# Editing a minibinder against a cytochrome P460 family protein

The target is a cytochrome P460 family protein from an unclassified Cognatiyoonia.

Target sequence: MNLWLVALLGTAFTATLVWAQGLESTDRYGTSFVKYAQVDRTDGTYRRMLTTPDVLDAAQSGQPLPDGTRILMETYYRPGELSTVFHEQKVDGRWEYGSFDGQGDVRLDTRPQASCLSCHSRAAETDFTFTKPALDAALDMGEITLSCDRSGRRPCTLSTYRVSVAD

Starting binder sequence: MKSIESQIAFIKRLIANAKAKADTGYPSVVLDLEIILAFLKKVLKKAEREEGANSPNAKEVRRLYKEAQKMLKEAQKRVAEKAKKN

A model of the two together, with the target as the first chain:
């Protein structure tokens, strides 16, 4: 098999797995992002967790995510109304954090936020990404929904996540 | 590629990793087990729908669910005992 056929088969294989698992995707941010998890709160607010197809393909349990990884958390404080989008991006082996308005431009601005850095350090075992186990599994298992025992704008921590009680 | 048997095998690897992580004392094992339980619920619904409630796969998923629940309760107890010391 020549190099072109190997490259085409690799790309088609990843896209097929995303599609076959029914993973939701969007082009809103200028490239394809795939939802790998949702986190619901008891007050009806929720978060959607997204990353790129290449990150889903490269992710391995017990290994750090590759350099250049981008992860988005879409926040919904009212059903259906996208609010702030938080992001982390791995640049030269270090995570950078930022946010932007949910009205959807392809530019993702990076701004350090001390509270984001402080909280994410508690996820060091999962490469500073609380939902990494769900990300690692998405191509094999599809997305999952988790619950968080927090309300409003309060950040979830390792001890606040629960299995969703929906159906 | 994503057969029920394949998904069960994947979850068994996740459980093995959680056991090893629990042995090293990593506090994040509680979230790992919540995620494992979420996947087990999803596969159980699929096995019941496609193969029947008494199928071998549905029975195996229920067995794994009980195992993961026990592991979660033990992990939660360790976290609570650590918090009491502080």
């Amino acid at each position: 098999m020549n190099l072109w056929l190997v490259a085409l088969l690799g790309t088609a294989f990843t896209a097929t797995l995303v599609w076959a698992q029914g993973l939701e995707s969007t082009d809103r941010y200028g490239t394809s992002f795939v939802k790998y998890a949702q986190v619901d709160r008891t007050d009806g607010t929720y978060r959607r967790m997204l990353t790129t197809p290449d990150v889903l393909d490269a992710a391995q349990s017990g290994q750090p995510l590759p350099d250049g990884t981008r992860i988005l958390m879409e926040t919904y404080y009212r059903p259906g109304e996208l609010s702030t989008v938080f992001h982390e991006q791995k640049v030269d082996g270090r995570w950078e954090y930022g946010s932007f308005d949910g009205q959807g431009d392809v530019r993702l601005d990076t701004r350090p936020q001390a509270s984001c850095l402080s909280c994410h350090s508690r996820a060091a075992e999962t490469d500073f990404t609380f939902t990494k186990p769900a990300l690692d599994a998405a191509l094999d298992m599809g997305e999952i929904t988790l619950s968080c025992d927090r309300s409003g704008r309060r950040p979830c921590t390792l001890s606040t996540y629960r299995v969703s009680v929906a159906d | 590629m994503k057969s029920i048997e394949s998904q069960i095998a994947f979850i068994k690897r996740l459980i093995a990793n959680a056991k090893a992580k629990a042995d090293t004392g990593y506090p994040s094992v509680v979230l790992d087990l919540e995620i494992i339980l979420a996947f087990l619920k999803k596969v159980l619904k699929k096995a019941e729908r496609e193969e029947g409630a008494n199928s071998p796969n549905a029975k195996e998923v229920r067995r794994l669910y009980k195992e993961a629940q026990k592991m979660l309760k033990e992990a939660q107890k360790r976290v609570a005992e650590k918090a009491k010391k502080n």

Every structure and binding outcome here is a computed prediction, with no measurement behind it.

## Round 1: A38->G

A38, in the binder's second helix, rests against the target's I144 and V163. For binding, is A38->G an upgrade or a downgrade?

Prediction: Neither; a sideways move, so the starting design remains the current lead.

Glycine only grazes those residues, and the binder's E34 and K41 stop packing against target V163. The alanine methyl group appears dispensable.

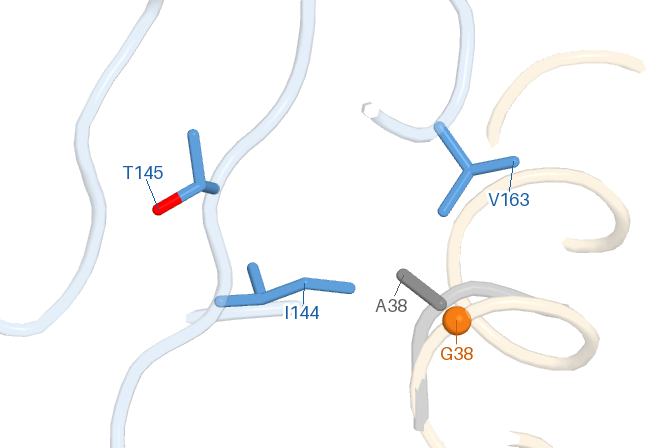
A38->G beside target I144, T145 and V163, with the old side chain gray, the new one orange and target residues blue. Each close-up shows one of several predicted models, with close polar atoms joined by dashes; the description keeps to bonds found in a majority of the models.

## Round 2: Y26->R

Y26, in a binder loop, lies against the target's E125. Which binds more strongly, Y26->R or the current lead?

Prediction: Neither; they look equivalent, and the edit is dropped.

Arginine keeps the contact and adds a salt bridge to E125. The cost of pulling both charges away from water may cancel the benefit.

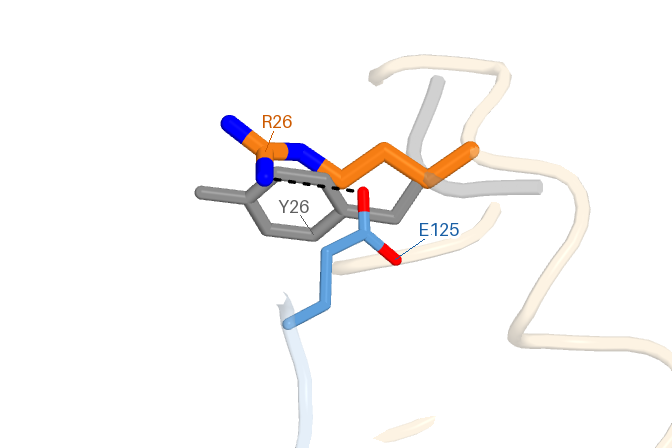
Y26->R beside target E125.

## Round 3: K41->R

K41, in binder helix 2, touches target V163 and hydrogen-bonds to the backbone of S164. What happens to affinity with K41->R?

Prediction: Affinity holds steady, and the lysine stays.

Arginine only brushes those residues, which suggests that the lysine's contacts contribute little.

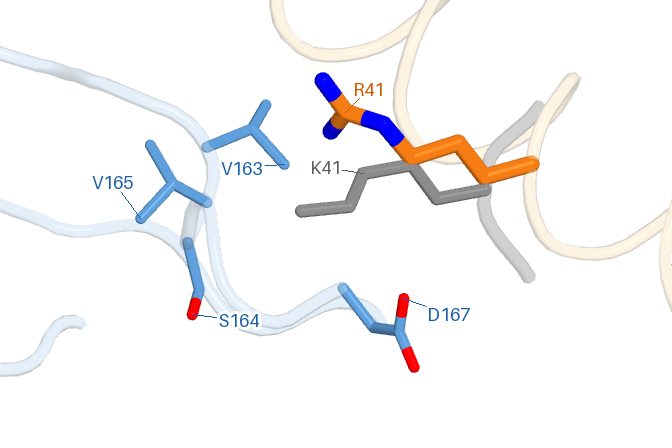
K41->R with target V163, S164, V165 and D167.

## Round 4: S28->F

S28, early in binder helix 2, sits against target L158. Is the S28->F variant worse at binding than the current lead?

Prediction: Yes, far worse, and it is discarded.

The variant cannot be placed reliably on the target, so its contacts are unknown. Plausibly, a phenyl ring does not fit where the small serine sits.

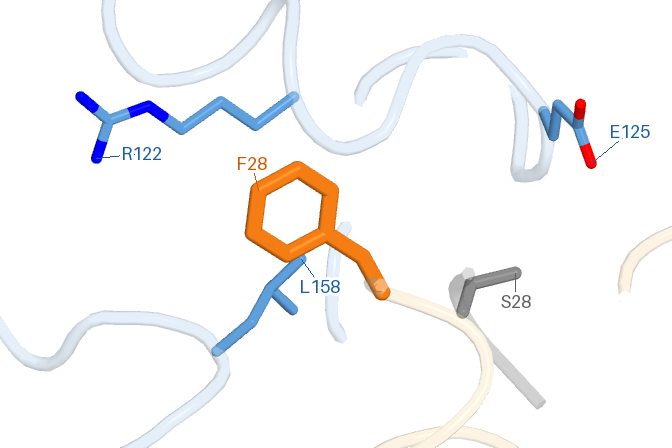
S28->F with target R122, E125 and L158.

## Round 5: Q7->Y + K45->A

Q7, in binder helix 1, hydrogen-bonds to the backbone of target D140 and touches M141. K45, in helix 2, skims target A166 and D167. Is this pair an upgrade or a downgrade?

Prediction: A downgrade, so neither edit is kept.

No trustworthy bound arrangement emerges. Losing the glutamine's hydrogen bond could matter, but the effects of the two edits cannot be separated.

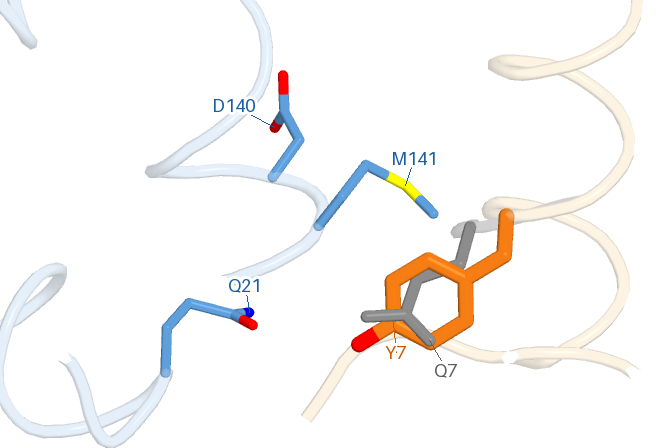
Q7->Y with target Q21, D140 and M141.

## Round 6: D32->S

D32, in binder helix 2, makes only glancing contact with target P133. Rank D32->S against the current lead: which binds more strongly?

Prediction: The variant appears stronger and becomes the current lead.

Serine touches P133 just as lightly, but its neighbors shift. Binder P27 gains contact with target S159, while binder L31 meets target R162 and binder E34 forms a salt bridge with it. L31 leaves target F130 and L158, and binder A38 leaves target I144. The local contact does not explain the gain; removing a carboxylate near a nonpolar surface may let the helix settle better.

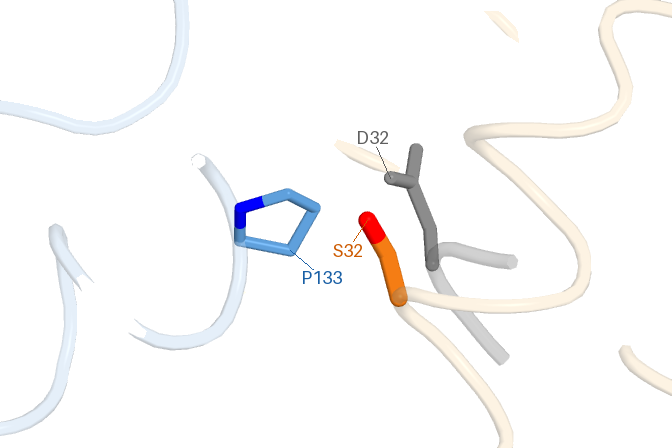
D32->S beside target P133.

## Round 7: N17->Y + P27->W

N17, in binder helix 1, hydrogen-bonds to target S61. P27, at the start of helix 2, rests on target L158 and S159. What happens to affinity when both become aromatic?

Prediction: Affinity holds steady, and the pair is set aside.

Tyrosine trades the hydrogen bond for packing against target S61 and G62. Tryptophan keeps the proline's partners, while binder S28 loses target L158. The added bulk seems to buy nothing overall.

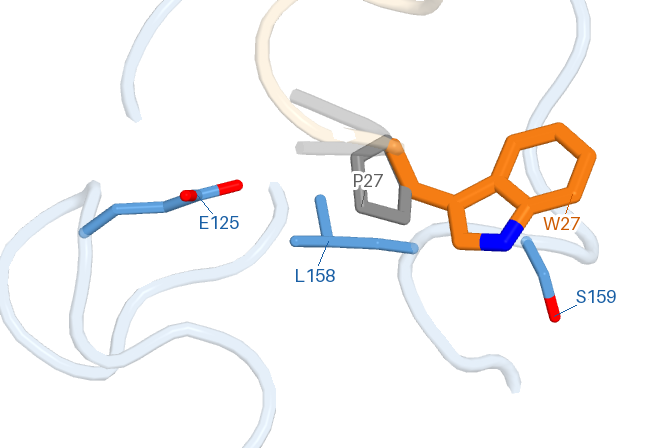
P27->W with target E125, L158 and S159.

## Round 8: Y26->L

The binder's loop residue Y26 still leans on target E125. Is the Y26->L variant worse at binding than the current lead?

Prediction: No, they're comparable, and the current lead is unchanged.

Leucine also lies against E125, although binder S28 and L31 lose target L158 and R162, respectively. This contact apparently does not require an aromatic ring.

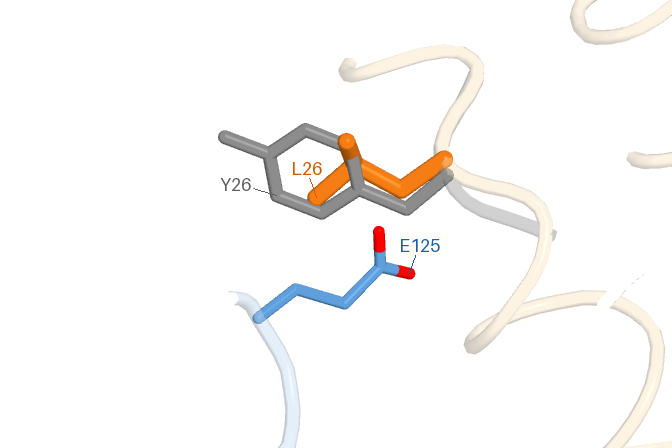
Y26->L beside target E125.

## Round 9: K21->S

K21, in binder helix 1, just reaches target G62 and E125. For binding, is K21->S an upgrade or a downgrade?

Prediction: A downgrade, so K21 is retained.

Serine makes no lasting contact with the target. Binder N17 gains packing against target S61, and binder L31 loses target R162. The lysine may help by attracting the acidic E125, since charges can act without close packing.

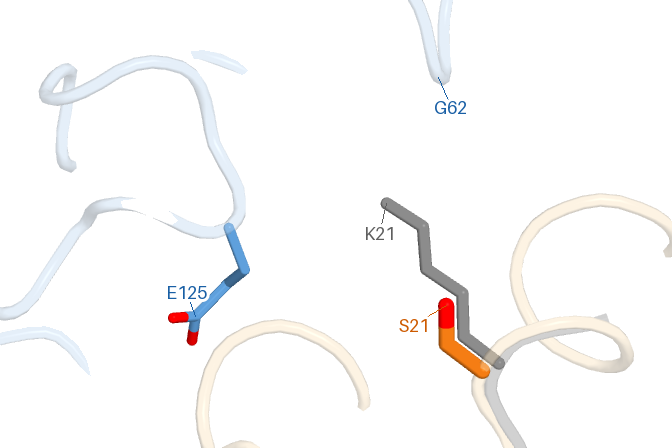
K21->S with target G62 and E125.

## Round 10: E34->K

E34, in binder helix 2, forms a salt bridge with target R162, touches V163 and hydrogen-bonds to the V163 backbone. Which binds more strongly, E34->K or the current lead?

Prediction: The variant appears far stronger, and E34->K joins D32->S in the current lead.

Lysine stays against V163 and now hydrogen-bonds to the backbone of target S159 and Y161. Binder N17 gains a bond to the target S61 backbone, and binder P27 and V30 meet target T157 and S159, respectively. Binder S28 loses target L158, and binder L31 loses target Y161 and R162.

Lysine can donate hydrogen bonds to backbone carbonyls, which a charged glutamate cannot. That anchoring likely outweighs the lost salt bridge.

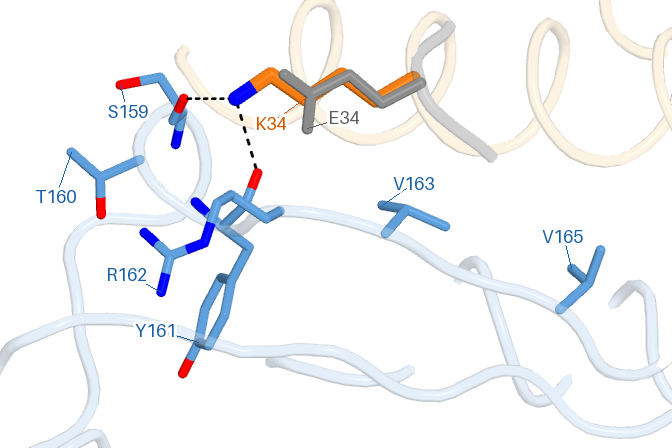
E34->K with target S159, Y161, R162 and V163.

## Round 11: F39->V + K45->Y

In binder helix 2, F39 nestles among target A137, M141, I144 and V165, while K45 now forms a salt bridge with target D167. What happens to affinity when both edits are introduced?

Prediction: Affinity holds steady, and neither is carried forward.

Valine keeps only M141, and tyrosine finds no stable partner. Elsewhere, binder L31 and I35 gain target P133 and A134, respectively, which may offset the losses.

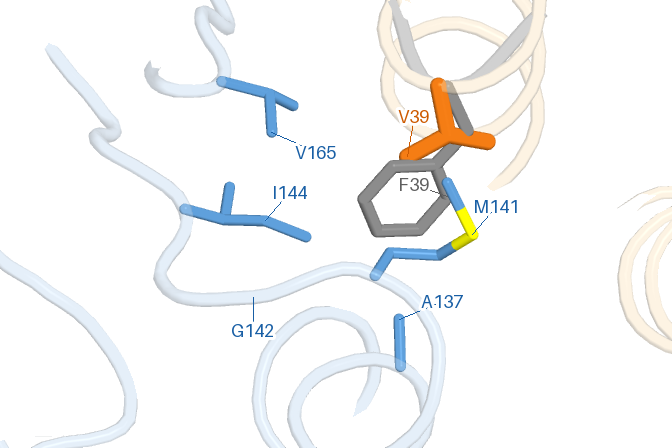
F39->V with target A137, M141, I144 and V165.

## Round 12: Q7->F + Y26->D

Binder Q7 bonds to the backbone of target D140 and touches M141, while binder Y26 lies against target E125. Is this variant worse at binding than the current lead?

Prediction: Yes, worse, and both edits are dropped.

Phenylalanine touches D140 and M141, but its ring cannot supply the hydrogen bond. Aspartate puts a negative charge near E125. Binder S28 loses its packing and hydrogen bonds with that glutamate, though binder K21 gains a bond to its backbone. The missing bond at position 7, the repulsion at 26 or both could be responsible.

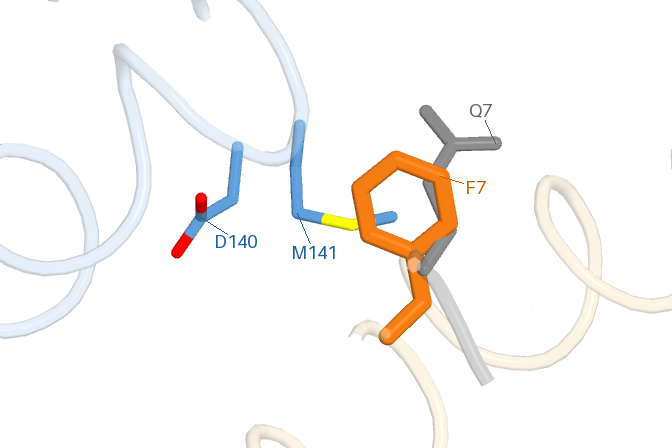
Q7->F with target D140 and M141.

## Round 13: K2->R

K2, in the binder's N-terminal loop, touches target D140 and forms a salt bridge with it. Is K2->R an upgrade or a downgrade?

Prediction: Neither; a sideways move that leaves K2 in place.

Arginine preserves both interactions and also reaches target L17. Either positive side chain seems to serve.

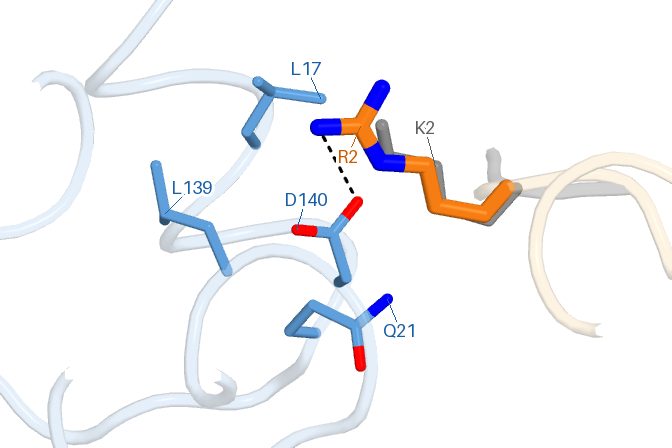
K2->R with target L17, Q21, L139 and D140.

## Round 14: F10->W + P27->Y

F10, in binder helix 1, covers target A137, D140 and M141. Binder P27 rests on target T157, L158 and S159. Which binds more strongly, this variant or the current lead?

Prediction: The current lead binds more strongly and is kept.

Tryptophan gains a hydrogen bond to D140 but loses M141. Tyrosine keeps the proline's partners and adds packing and a backbone hydrogen bond with target E125. Binder Y26 swaps its E125 packing for a backbone bond, and binder L31 meets target P133.

Extra hydrogen bonds do not guarantee improvement. Losing the methionine contact or the proline's rigidity may cost more than they return.

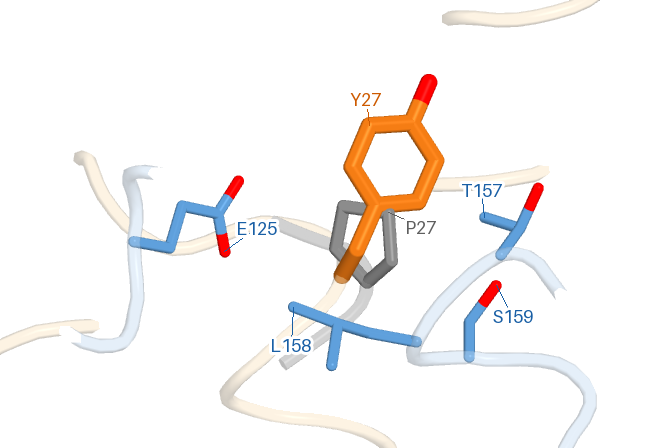
P27->Y with target E125, T157, L158 and S159.

## Round 15: P27->L + A38->D

In binder helix 2, P27 contacts target T157, L158 and S159, and A38 now sits against target V165. What happens to affinity with this pair?

Prediction: Affinity falls, so the current lead stands.

Leucine loses T157, and aspartate presses against the nonpolar target residues I144 and V163. Binder K34 ends up near the like-charged target R162. Binder N17, V30 and L31 lose their links to the target's S61 backbone, S159 and L158, though L31 and I35 gain target Y161 and L146. Placing a charge on a hydrophobic patch is a likely cost, but the proline's removal may also contribute.

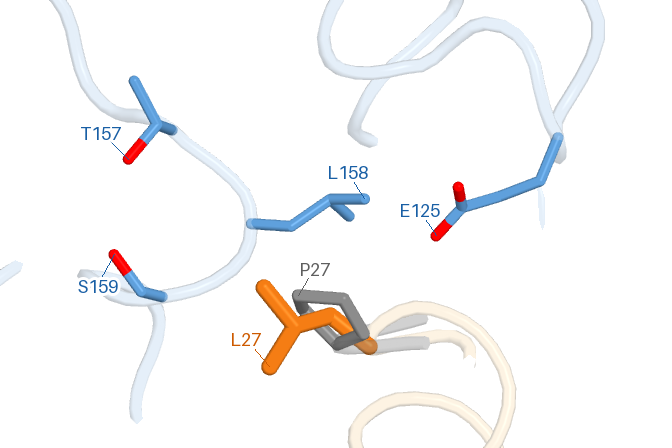
P27->L with target E125, T157, L158 and S159.

## Round 16: Y26->L + F39->L

Y26, in the binder loop, touches target E125, and F39, in helix 2, contacts target A137, M141, I144 and V165. Is the double-leucine variant worse at binding than the current lead?

Prediction: No, it's better, and it becomes the current lead.

L26 keeps E125, and L39 keeps M141 and I144. Binder L31 gains target P133, while binder I35 loses target I144. These contacts do not clearly explain the gain. Y26->L alone is neutral in round 8, which hints at a better fit for L39, but that comparison precedes E34->K, so the credit stays with the pair.

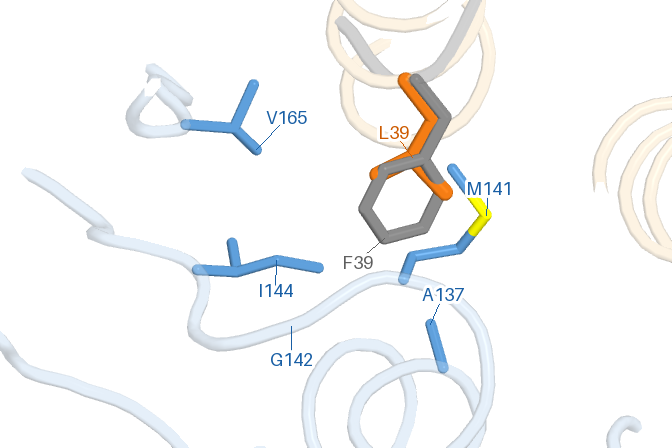
F39->L with target A137, M141, I144 and V165.

## The final design: Y26->L + D32->S + E34->K + F39->L

The best design overall is predicted to bind far better than the starting one, and its interface is modelled with confidence.

Final sequence: MKSIESQIAFIKRLIANAKAKADTGLPSVVLSLKIILALLKKVLKKAEREEGANSPNAKEVRRLYKEAQKMLKEAQKRVAEKAKKN

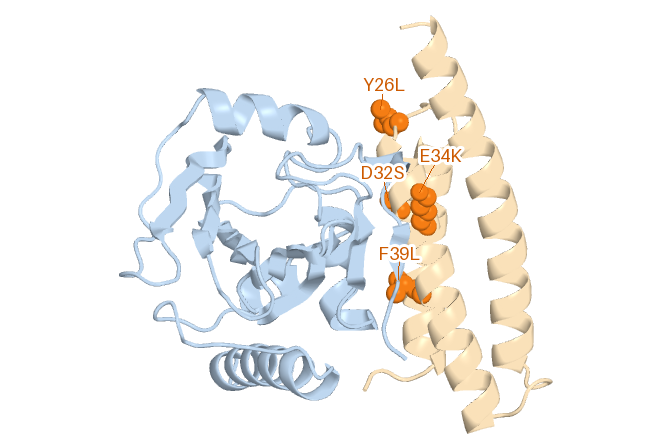
The whole final complex, with the target pale blue, the binder pale orange and side chains that differ from the start as orange spheres.

## What this target wants from a binder

The predictions favor a nonpolar center, with binder F10, I11 and L39 against target M141, and binder L31 and I35 against target P133. Position 39 appears not to need an aromatic ring. Serine is preferred to aspartate at binder position 32.

Around that center, the models favor hydrogen bonds to the target's backbone. The clearest case is lysine at binder position 34, which reaches target S159 and Y161. Binder Q7, N17 and K42 also bond to backbone, though none is edited alone. Positive side chains at binder positions 2 and 21 suit the nearby target D140 and E125, yet an added salt bridge at position 26 brings no predicted gain, and leucine serves there.

The predictions argue against a bulky ring at binder position 28 and against shortening K21 to serine. More tentatively, because the evidence comes from paired edits, they disfavor aromatics at 7, tryptophan at 10, and aspartate at 26 or 38. No variant that replaces binder P27 with a larger residue improves predicted binding.